# A minibinder against a RiboL-PSP-HEPN domain

The surface covered by this binder runs along the N-terminal helix of its target, a RiboL-PSP-HEPN domain-containing protein from Alphaproteobacteria. It mixes acidic and hydrophobic side chains and extends to the following loop and neighbouring helices. The binder has 80 residues and approaches with its helices 1 and 2.

Target sequence: MKYFDVIEASYLATDIALSERQAADESSPLEIDGSPPAVTAQYVNERAYFVLLVAQFEDLVNNAVNVQIDRGREASDWRTRELWGAVVPRTKRIQDIPFKLRLALLIDRQRVEYRDACGLYDARNLIAHGVLDGPLSIQTAINQLRAVASLIQEVP

Starting binder sequence: SGEEFLRLLDILKKFAEQLPNEEAQNVAIVHRAVANAKSKGETAKQMVGKMDAEQKSALDWVLENNKEFKDLFLSVKARD

Predicted complex (target, then binder):
């Protein structure tokens, strides 16, 4: 995750700045009709940074899956080569594989880390489609993304 | 008081700037809680009483790791 730490540091700095504005009575809440109470600038800021952080994580997943595909296609065992050729035909891009399947090529689906990452990806998709009123703990999300990233880095 | 909460926020901001991201998360959680309490006119006791487990854990960490914050916060809380 190439820019994850810089994006996280930027989030922390901007969150602090927004809180200081609110405490000084200089900030105005951003209200969106039909939302839960007070969709604030901080609420939107969290979700914007969450989308950026999930994008860094997806890039890690894609790069790790590409490594596995390349190894599988060059394996000494012919069955292994055929299996990996079927996972991603050379005429398709890796992004055409559903995210949950991409991640399952790296991590056991029975792990809590797998389920957590799938949930975060679904939450990112909701936000990208304008659903801003869903729950989000960005600290929990950051910690979960780092835990899954560590597991991915352990894949041979 | 509101002025004292602004002093607490300044201490927390400067503290967060000195820390790696993992530790700065705790400081940012407390900073947001103090800012929200200030904007709602809440006392320090009311703020602490409304904290969830994550916020209480972050507050405990900050109290253990920043004496300037601890001294001012406990002084403010005692006057509530």
């Amino acid at each position: 995750m190439k820019y994850f730490d810089v994006i996280e540091a930027s989030y922390l700095a901007t969150d602090i700045a927004l809180s200081e504005r609110q405490a000084a009575d200089e900030s105005s809440p951003l209200e969106i009709d039909g939302s839960p109470p007070a969709v604030t600038a901080q609420y939107v800021n969290e979700r914007a940074y969450f989308v950026l952080l999930v994008a860094q994580f997806e890039d890690l997943v894609n790069n790790a899956v590409n490594v596995q595909i390349d190894r599988g296609r060059e394996a000494s065992d012919w069955r292994t080569r055929e299996l990996w050729g079927a996972v991603v035909p050379r005429t398709k891009r890796i992004q055409d594989i559903p995210f949950k399947l991409r991640l399952a090529l790296l991590i056991d689906r029975q792990r809590v880390e797998y389920r957590d990452a799938c949930g975060l990806y679904d939450a990112r998709n909701l936000i990208a489609h304008g659903v801003l009123d869903g729950p989000l703990s960005i600290q929990t999300a950051i910690n979960q993304l780092r835990a899954v990233a560590s597991l991915i880095q352990e894949v041979p | 008081s509101g002025e004292e909460f602004l002093r607490l926020l300044d201490i927390l901001k400067k503290f967060a700037e000195q820390l790696p991201n993992e530790e700065a998360q705790n400081v940012a959680i407390v900073h947001r809680a103090v800012a929200n309490a200030k904007s709602k006119g809440e006392t320090a006791k009311q703020m602490v009483g409304k904290m969830d487990a994550e916020q209480k854990s972050a507050l405990d960490w900050v109290l253990e790791n920043n004496k300037e914050f601890k001294d001012l916060f406990l002084s403010v809380k005692a006057r509530d």

All structures and effects on binding described here come from computational prediction, not from laboratory measurement. Each candidate carries mutations in the binder and is compared with the parent, the best design up to that point.

## The face of helix 2

The first candidate changes alanine 28 to tyrosine, where the alanine only grazes target Leu12 and Asp15. The mutant looks like a large step backward in predicted binding. No reliable complex emerges, which suggests that an aromatic ring is too large for the gap between the helices.

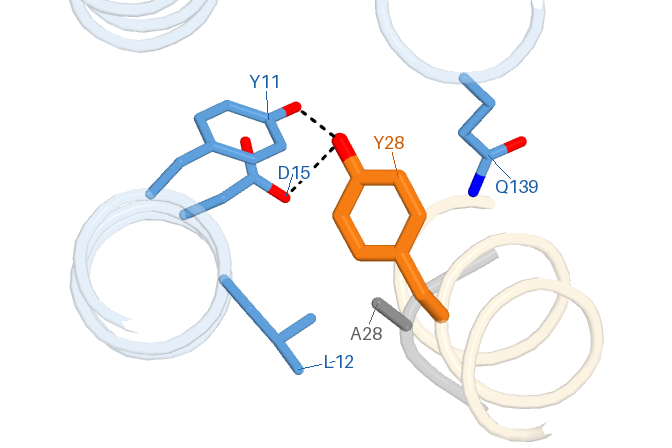
Alanine 28 to tyrosine beside target Tyr11, Leu12, Asp15 and Gln139, with the old side chain in gray, the new one in orange and target residues in blue. The close-ups each come from a single predicted structure, whose polar contacts are dashed; the text follows the consensus of the predictions, so the two can differ.

Binder Arg32 hydrogen-bonds to target Tyr11, forms salt bridges with Asp15 and Glu46, and rests against Gln42. For the arginine 32 to aspartate variant, we would expect binding to be far weaker than the parent's. Its position on the target is uncertain, probably because a short, negative side chain now faces the carboxylates that arginine paired with.

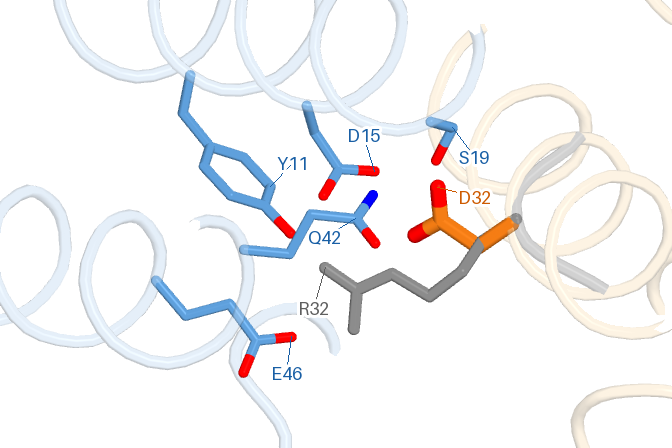
Arginine 32 to aspartate, overlaid on the parent's pose near target Tyr11, Asp15 and Glu46.

The next candidate combines asparagine 21 to aspartate with alanine 24 to leucine. The asparagine hydrogen-bonds to target Glu8 and the Asp5 backbone while lying against Glu8, Ala9 and Leu12; the alanine brushes Leu12. All told, the variant is predicted to bind much more weakly. It finds no dependable placement. Aspartate lacks the amide's donor group and may repel Glu8, but crowding by the leucine could also be responsible.

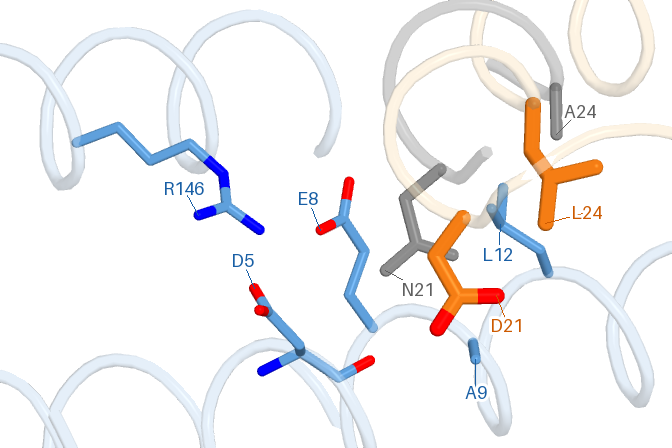
Asparagine 21 to aspartate and alanine 24 to leucine, overlaid on the parent's pose near target Asp5, Glu8 and Leu12.

Alanine 35 to glycine is paired with glutamate 42 to leucine. The alanine sits against target Ser19, whereas the glutamate lies in a loop with no lasting target contact. For predicted binding, the pair is strongly detrimental. Gly35 only skims target Ser19 and Ala23, and Leu42 stays clear of the interface. Binder Ser39 loses target Gln22, although binder Ala28 gains packing on Ile16 and His31 a hydrogen bond to Ser19. Glycine may loosen the helix, but the mutations are not tested separately.

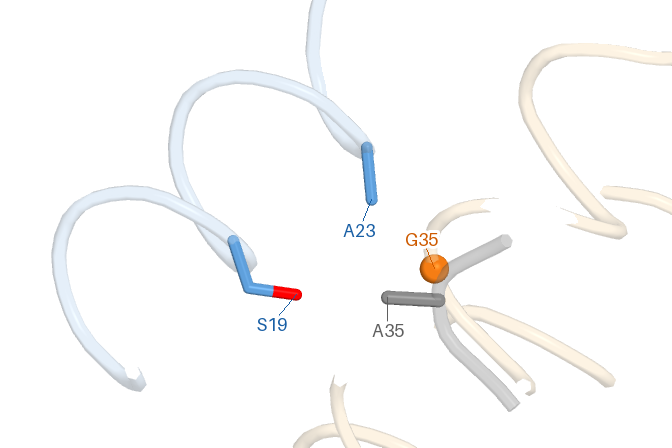
Alanine 35 to glycine, with target Ser19 and Ala23.

## The flanks of the interface

On helix 1, binder Leu6 leans on target Ala23. Changing leucine 6 to isoleucine would bring essentially no change in predicted binding. Isoleucine meets the same alanine, as befits a side chain of similar size and hydrophobicity, and the parent is retained.

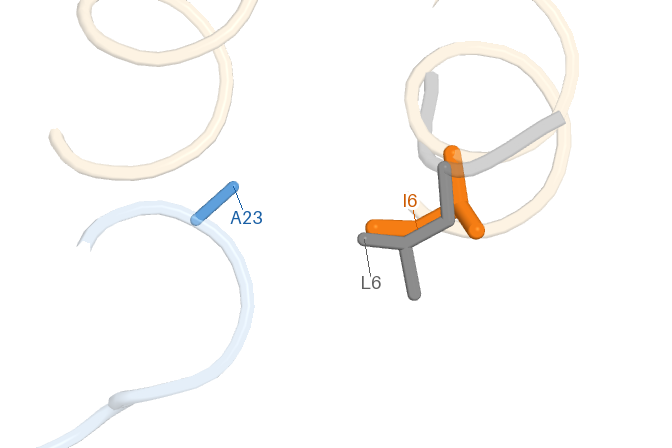
Leucine 6 to isoleucine, with target Ala23.

At the opposite flank, binder Gln25 hydrogen-bonds to target Glu8 and lies against Gln139. Introduced into the binder, glutamine 25 to tyrosine lowers the predicted affinity. The ring covers target Glu8, Tyr11, Leu12, Gln139 and Ile142, and binder Ala24 now packs against Leu12, but the hydrogen bond to Glu8 is gone. The extra packing apparently fails to pay for that loss.

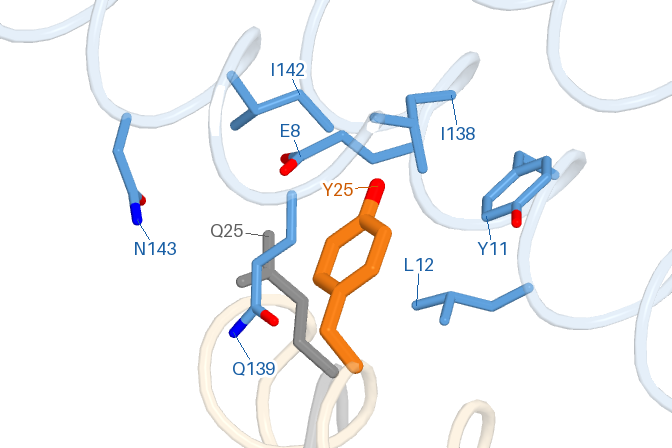
Glutamine 25 to tyrosine among target Glu8, Tyr11, Leu12, Gln139 and Ile142.

Leucine 6 to tyrosine and serine 39 to histidine come together, replacing residues that touch target Ala23 and Gln22, respectively. This double mutant looks like an improvement in predicted binding, and it becomes the parent. Tyr6 keeps the packing on target Ala23 and adds a hydrogen bond to its backbone. His39 bonds to the backbone of target Gln22 and Asp25 and lies against both, as well as Ser28. Each ring seems suited to reaching exposed backbone where the target helix ends, though their shares of the gain are unknown.

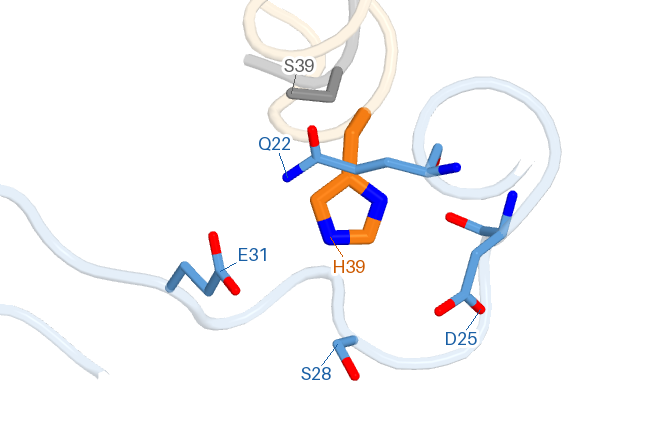
Serine 39 to histidine, with target Gln22, Asp25 and Ser28.

## Helix 1 and the middle of helix 2

The following candidate changes tyrosine 6 to asparagine and arginine 32 to methionine. The tyrosine holds target Ala23, and the arginine pairs with Asp15 and Glu46 and touches Gln42. We would expect binding to be much weaker than the parent's. No trustworthy pose results. Methionine offers length without charge, and asparagine has less reach than tyrosine, so either could contribute.

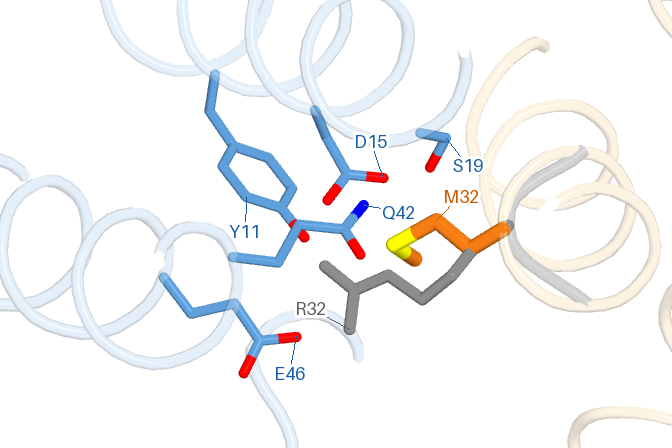
Arginine 32 to methionine, overlaid on the parent's pose near target Asp15, Gln42 and Glu46.

Alanine 28 to valine alters a residue in only light contact with target Leu12, Asp15 and Ile16. Overall, the variant is predicted to bind more strongly, and it is carried forward. Valine packs properly against these same residues. Together with the tyrosine result, this suggests a shallow space that accommodates a small branched side chain but not a large ring.

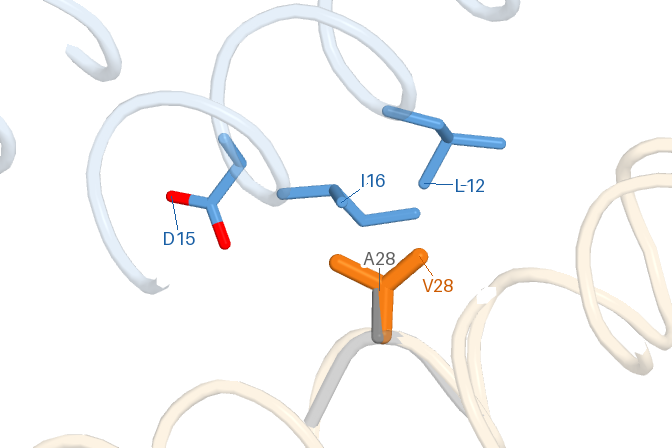
Alanine 28 to valine, with target Leu12, Asp15 and Ile16.

Tyrosine 6 to tryptophan is combined with arginine 32 to aspartate, changing the residues that bond to target Ala23 and to Asp15 and Glu46. For modelled binding, the combination is severely detrimental. The binder again lacks a settled placement. Since the aspartate has this effect alone in an earlier parent, little can be learned about the tryptophan.

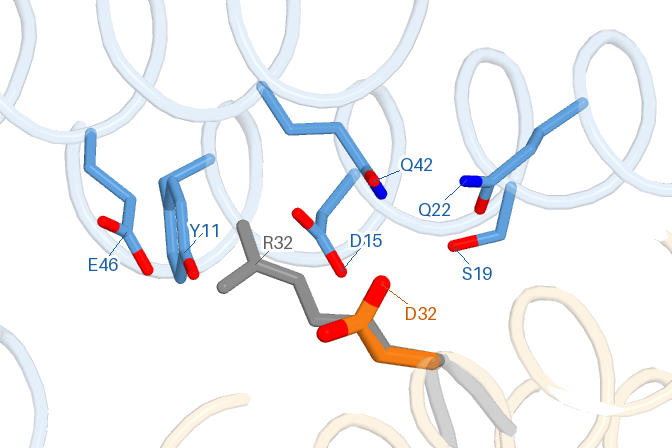
Arginine 32 to aspartate, overlaid on the current parent's pose near target Asp15, Gln42 and Glu46.

Tyrosine 6 to glutamate and asparagine 21 to valine replace hydrogen-bonding partners of target Ala23 at one end and of Asp5 and Glu8 at the other. Were the binder to take on both, the predicted result would be a loss of binding. Binder Glu6 makes no persistent contact, while Val21 merely rests on target Glu8 and Ala9. The missing polar bonds at either end could explain the decline.

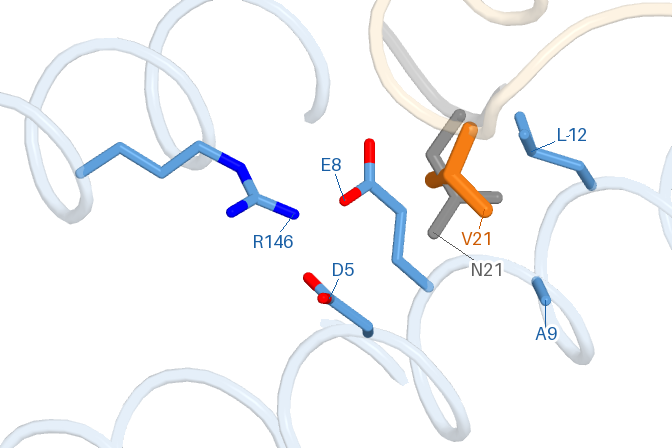
Asparagine 21 to valine, with target Asp5, Glu8, Ala9 and Leu12.

Binder Leu9 makes only glancing contact with target Ala23. Leucine 9 to glutamate gives a predicted affinity that is badly compromised. The glutamate does not engage the target, binder Tyr6 loses its hold on Ala23, and binder Lys13 no longer packs against Glu20. The leucine may therefore help position helix 1, and a negative charge is probably unwelcome near this acidic surface.

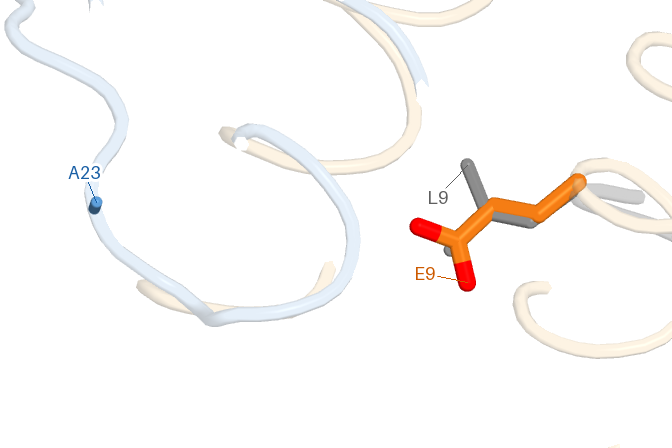
Leucine 9 to glutamate, with target Ala23.

## Positions facing target Gln139 and Ile16

Glutamine 25 to methionine accompanies histidine 31 to tryptophan. In this parent the glutamine hydrogen-bonds to target Glu8 and Gln139, and the histidine lies on Ile16 and Ser19. In the prediction, the mutant is a major setback. It yields no credible complex. Methionine cannot donate the bond to Glu8 and tryptophan may overfill its site, but the two effects cannot be told apart.

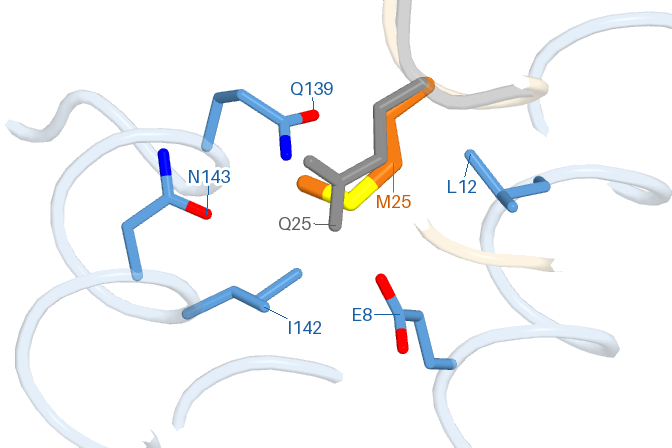
Glutamine 25 to methionine, overlaid on the parent's pose near target Glu8, Leu12 and Gln139.

Another candidate joins lysine 13 to histidine with glutamine 25 to tryptophan. The lysine packs against target Ile16 and Glu20 and forms a salt bridge with the latter; the glutamine bonds to Glu8 and Gln139. For this variant, we would expect stronger binding than the parent's, and both mutations are kept.

Binder His13 retains the packing and exchanges the salt bridge for a hydrogen bond. Trp25 spreads over target Tyr11, Leu12, Gln139 and Ile142 while still bonding to Glu8, which the earlier tyrosine fails to do. Binder His31 shifts from target Ser19 to hydrogen-bond with Glu20, and packing is lost between binder Ile29 and target Gln139 and between binder Arg32 and target Gln42. An indole that both covers surface and donates a hydrogen bond is a plausible advantage, although neither mutation is isolated.

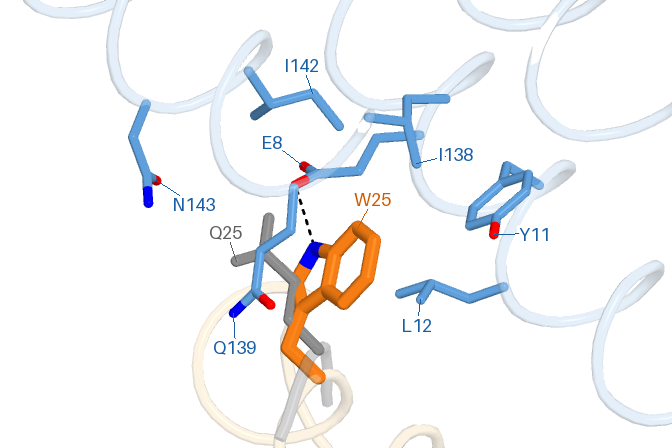
Glutamine 25 to tryptophan among target Glu8, Tyr11, Leu12, Gln139 and Ile142.

## Along the target's N-terminal helix

Asparagine 36 to serine is tested with lysine 38 to phenylalanine. The asparagine hardly reaches target Gln22, while the lysine lies against Ala23 and bonds to its backbone. On balance, the variant is computed to bind far more weakly. Its placement is unresolved. Phenylalanine cannot donate a hydrogen bond to the carbonyl at the helix end, a possible cause, though the serine may also matter.

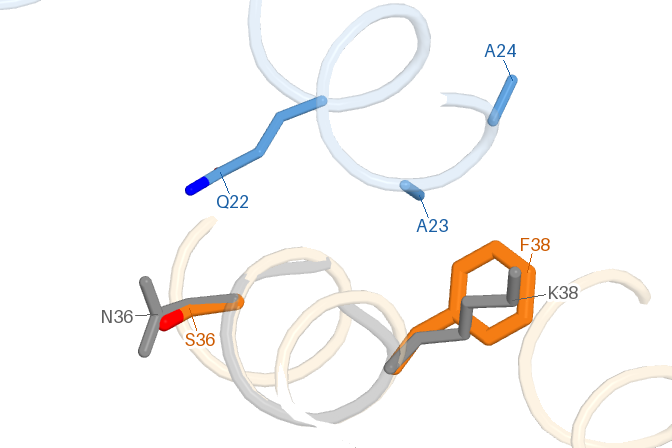
Lysine 38 to phenylalanine and asparagine 36 to serine, overlaid on the parent's pose near target Gln22, Ala23 and Ala24.

Alanine 16 to glycine is paired with arginine 32 to tyrosine. The alanine grazes target Ile16, and the arginine bonds to Tyr11 and pairs with Asp15. These mutations are highly detrimental to predicted binding. No convincing pose is found. As in every other replacement of binder Arg32, the positive charge is lost, and glycine may additionally destabilize helix 1.

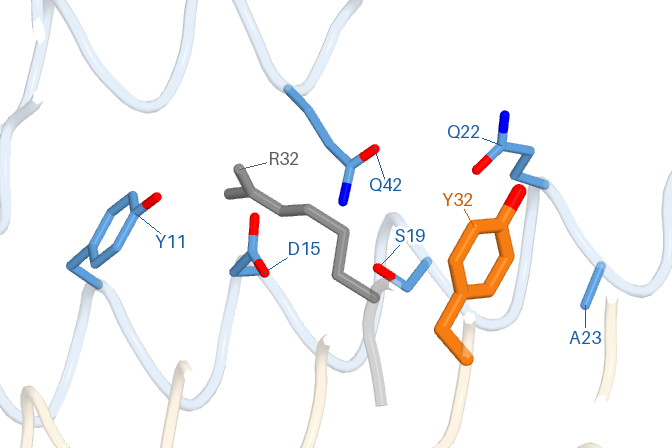
Arginine 32 to tyrosine, overlaid on the parent's pose near target Tyr11, Asp15 and Gln42.

Binder His13 contacts target Ile16 and hydrogen-bonds to Glu20. Were histidine 13 changed to methionine, a large loss of binding would be expected. The model cannot place this variant reliably. Lysine and histidine can both act as donors to the glutamate and methionine cannot, so hydrophobic contact alone seems insufficient.

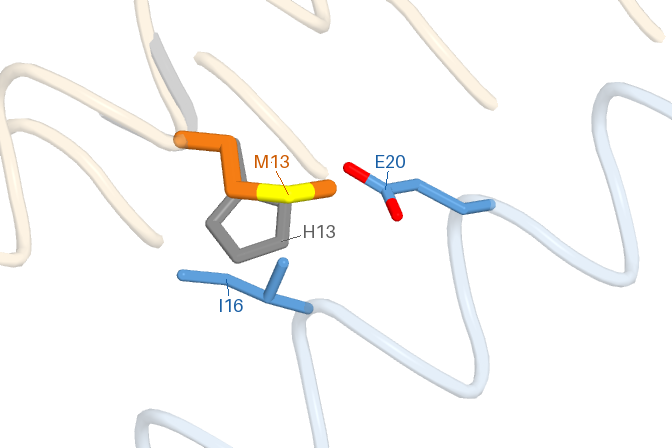
Histidine 13 to methionine, overlaid on the parent's pose near target Ile16 and Glu20.

Binder Asn21 still bonds to target Glu8 and the Asp5 backbone, and touches Ala9 and Leu12. Introduced alone, asparagine 21 to leucine reduces the predicted affinity. Like valine, leucine packs against target Glu8 and Ala9 but gives up the hydrogen bonds and the Leu12 contact. The neutral amide thus appears to matter more than size.

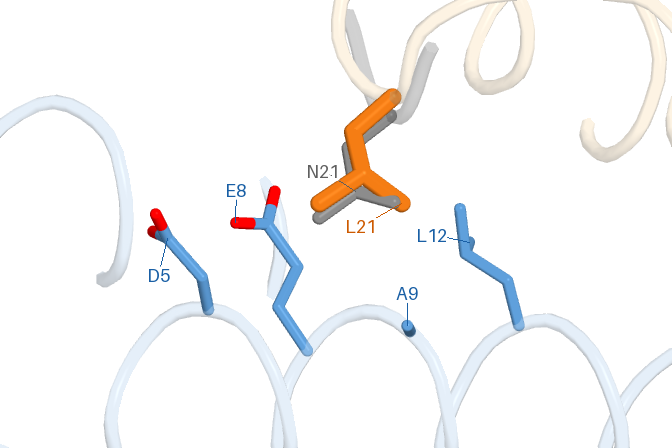
Asparagine 21 to leucine, with target Asp5, Glu8, Ala9 and Leu12.

Alanine 35 to serine comes with asparagine 36 to leucine, at positions that rest on target Ser19 and brush Gln22, respectively. The mutant looks like a substantial step backward in modelled binding. Ser35 hydrogen-bonds to the side chain and backbone of target Ser19, binder His31 regains contact there, and Leu36 remains marginal. However, binder Tyr6 loses target Ala23 and binder His39 loses its packing on Asp25. The local gains may displace that end of the binder, but the contacts do not reveal which mutation is responsible.

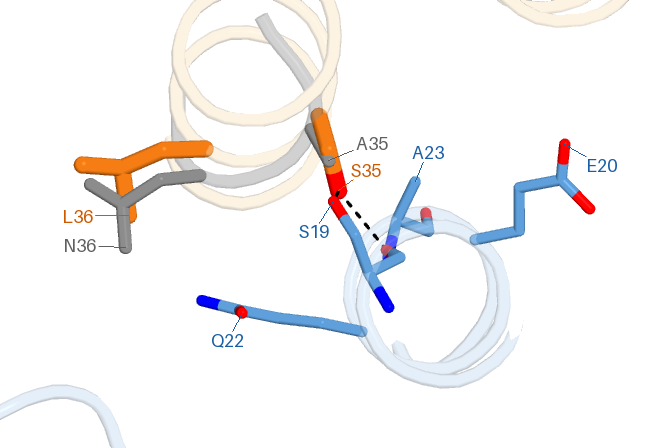
Alanine 35 to serine and asparagine 36 to leucine, with target Ser19, Glu20, Gln22 and Ala23.

## The assembled interface

The best design carries leucine 6 to tyrosine, lysine 13 to histidine, glutamine 25 to tryptophan, alanine 28 to valine and serine 39 to histidine. It is predicted to bind far better than the starting design, with a confidently modelled interface.

Final binder sequence: SGEEFYRLLDILHKFAEQLPNEEAWNVVIVHRAVANAKHKGETAKQMVGKMDAEQKSALDWVLENNKEFKDLFLSVKARD

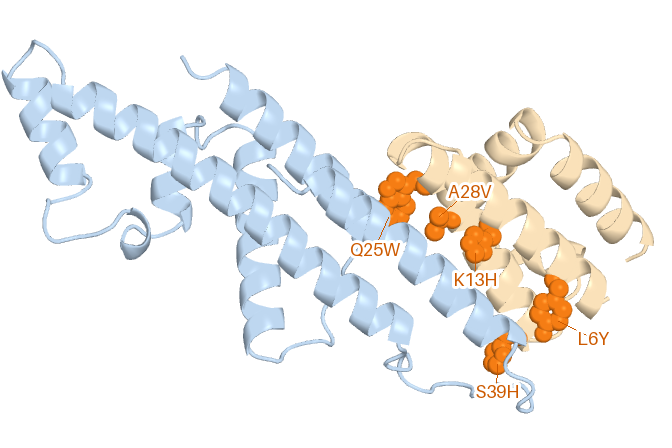
The final complex, with the target in pale blue, the binder in pale orange and side chains that differ from the start as orange spheres.

The predictions favor a binder that offers hydrogen-bond donors to the acidic residues along the target helix. Binder position 32 calls for arginine opposite target Asp15 and Tyr11, position 21 for a neutral amide by Asp5 and Glu8, and position 13 for a donor such as histidine facing Glu20, which binder His31 also engages. Where the helix ends, binder Tyr6, Lys38 and His39 bond to the backbone of target Ala23 and Gln22, though their individual contributions are less certain.

The favored packing is closely matched to the space available: valine at binder position 28 against target Leu12, Asp15 and Ile16, alanine at 35 against Ser19, and tryptophan at 25, covering Tyr11, Leu12, Gln139 and Ile142 while bonding to Glu8. The predictions argue against acidic residues at binder positions 9 and 32, a large ring at 28, and trading a hydrogen-bond donor for purely hydrophobic contact.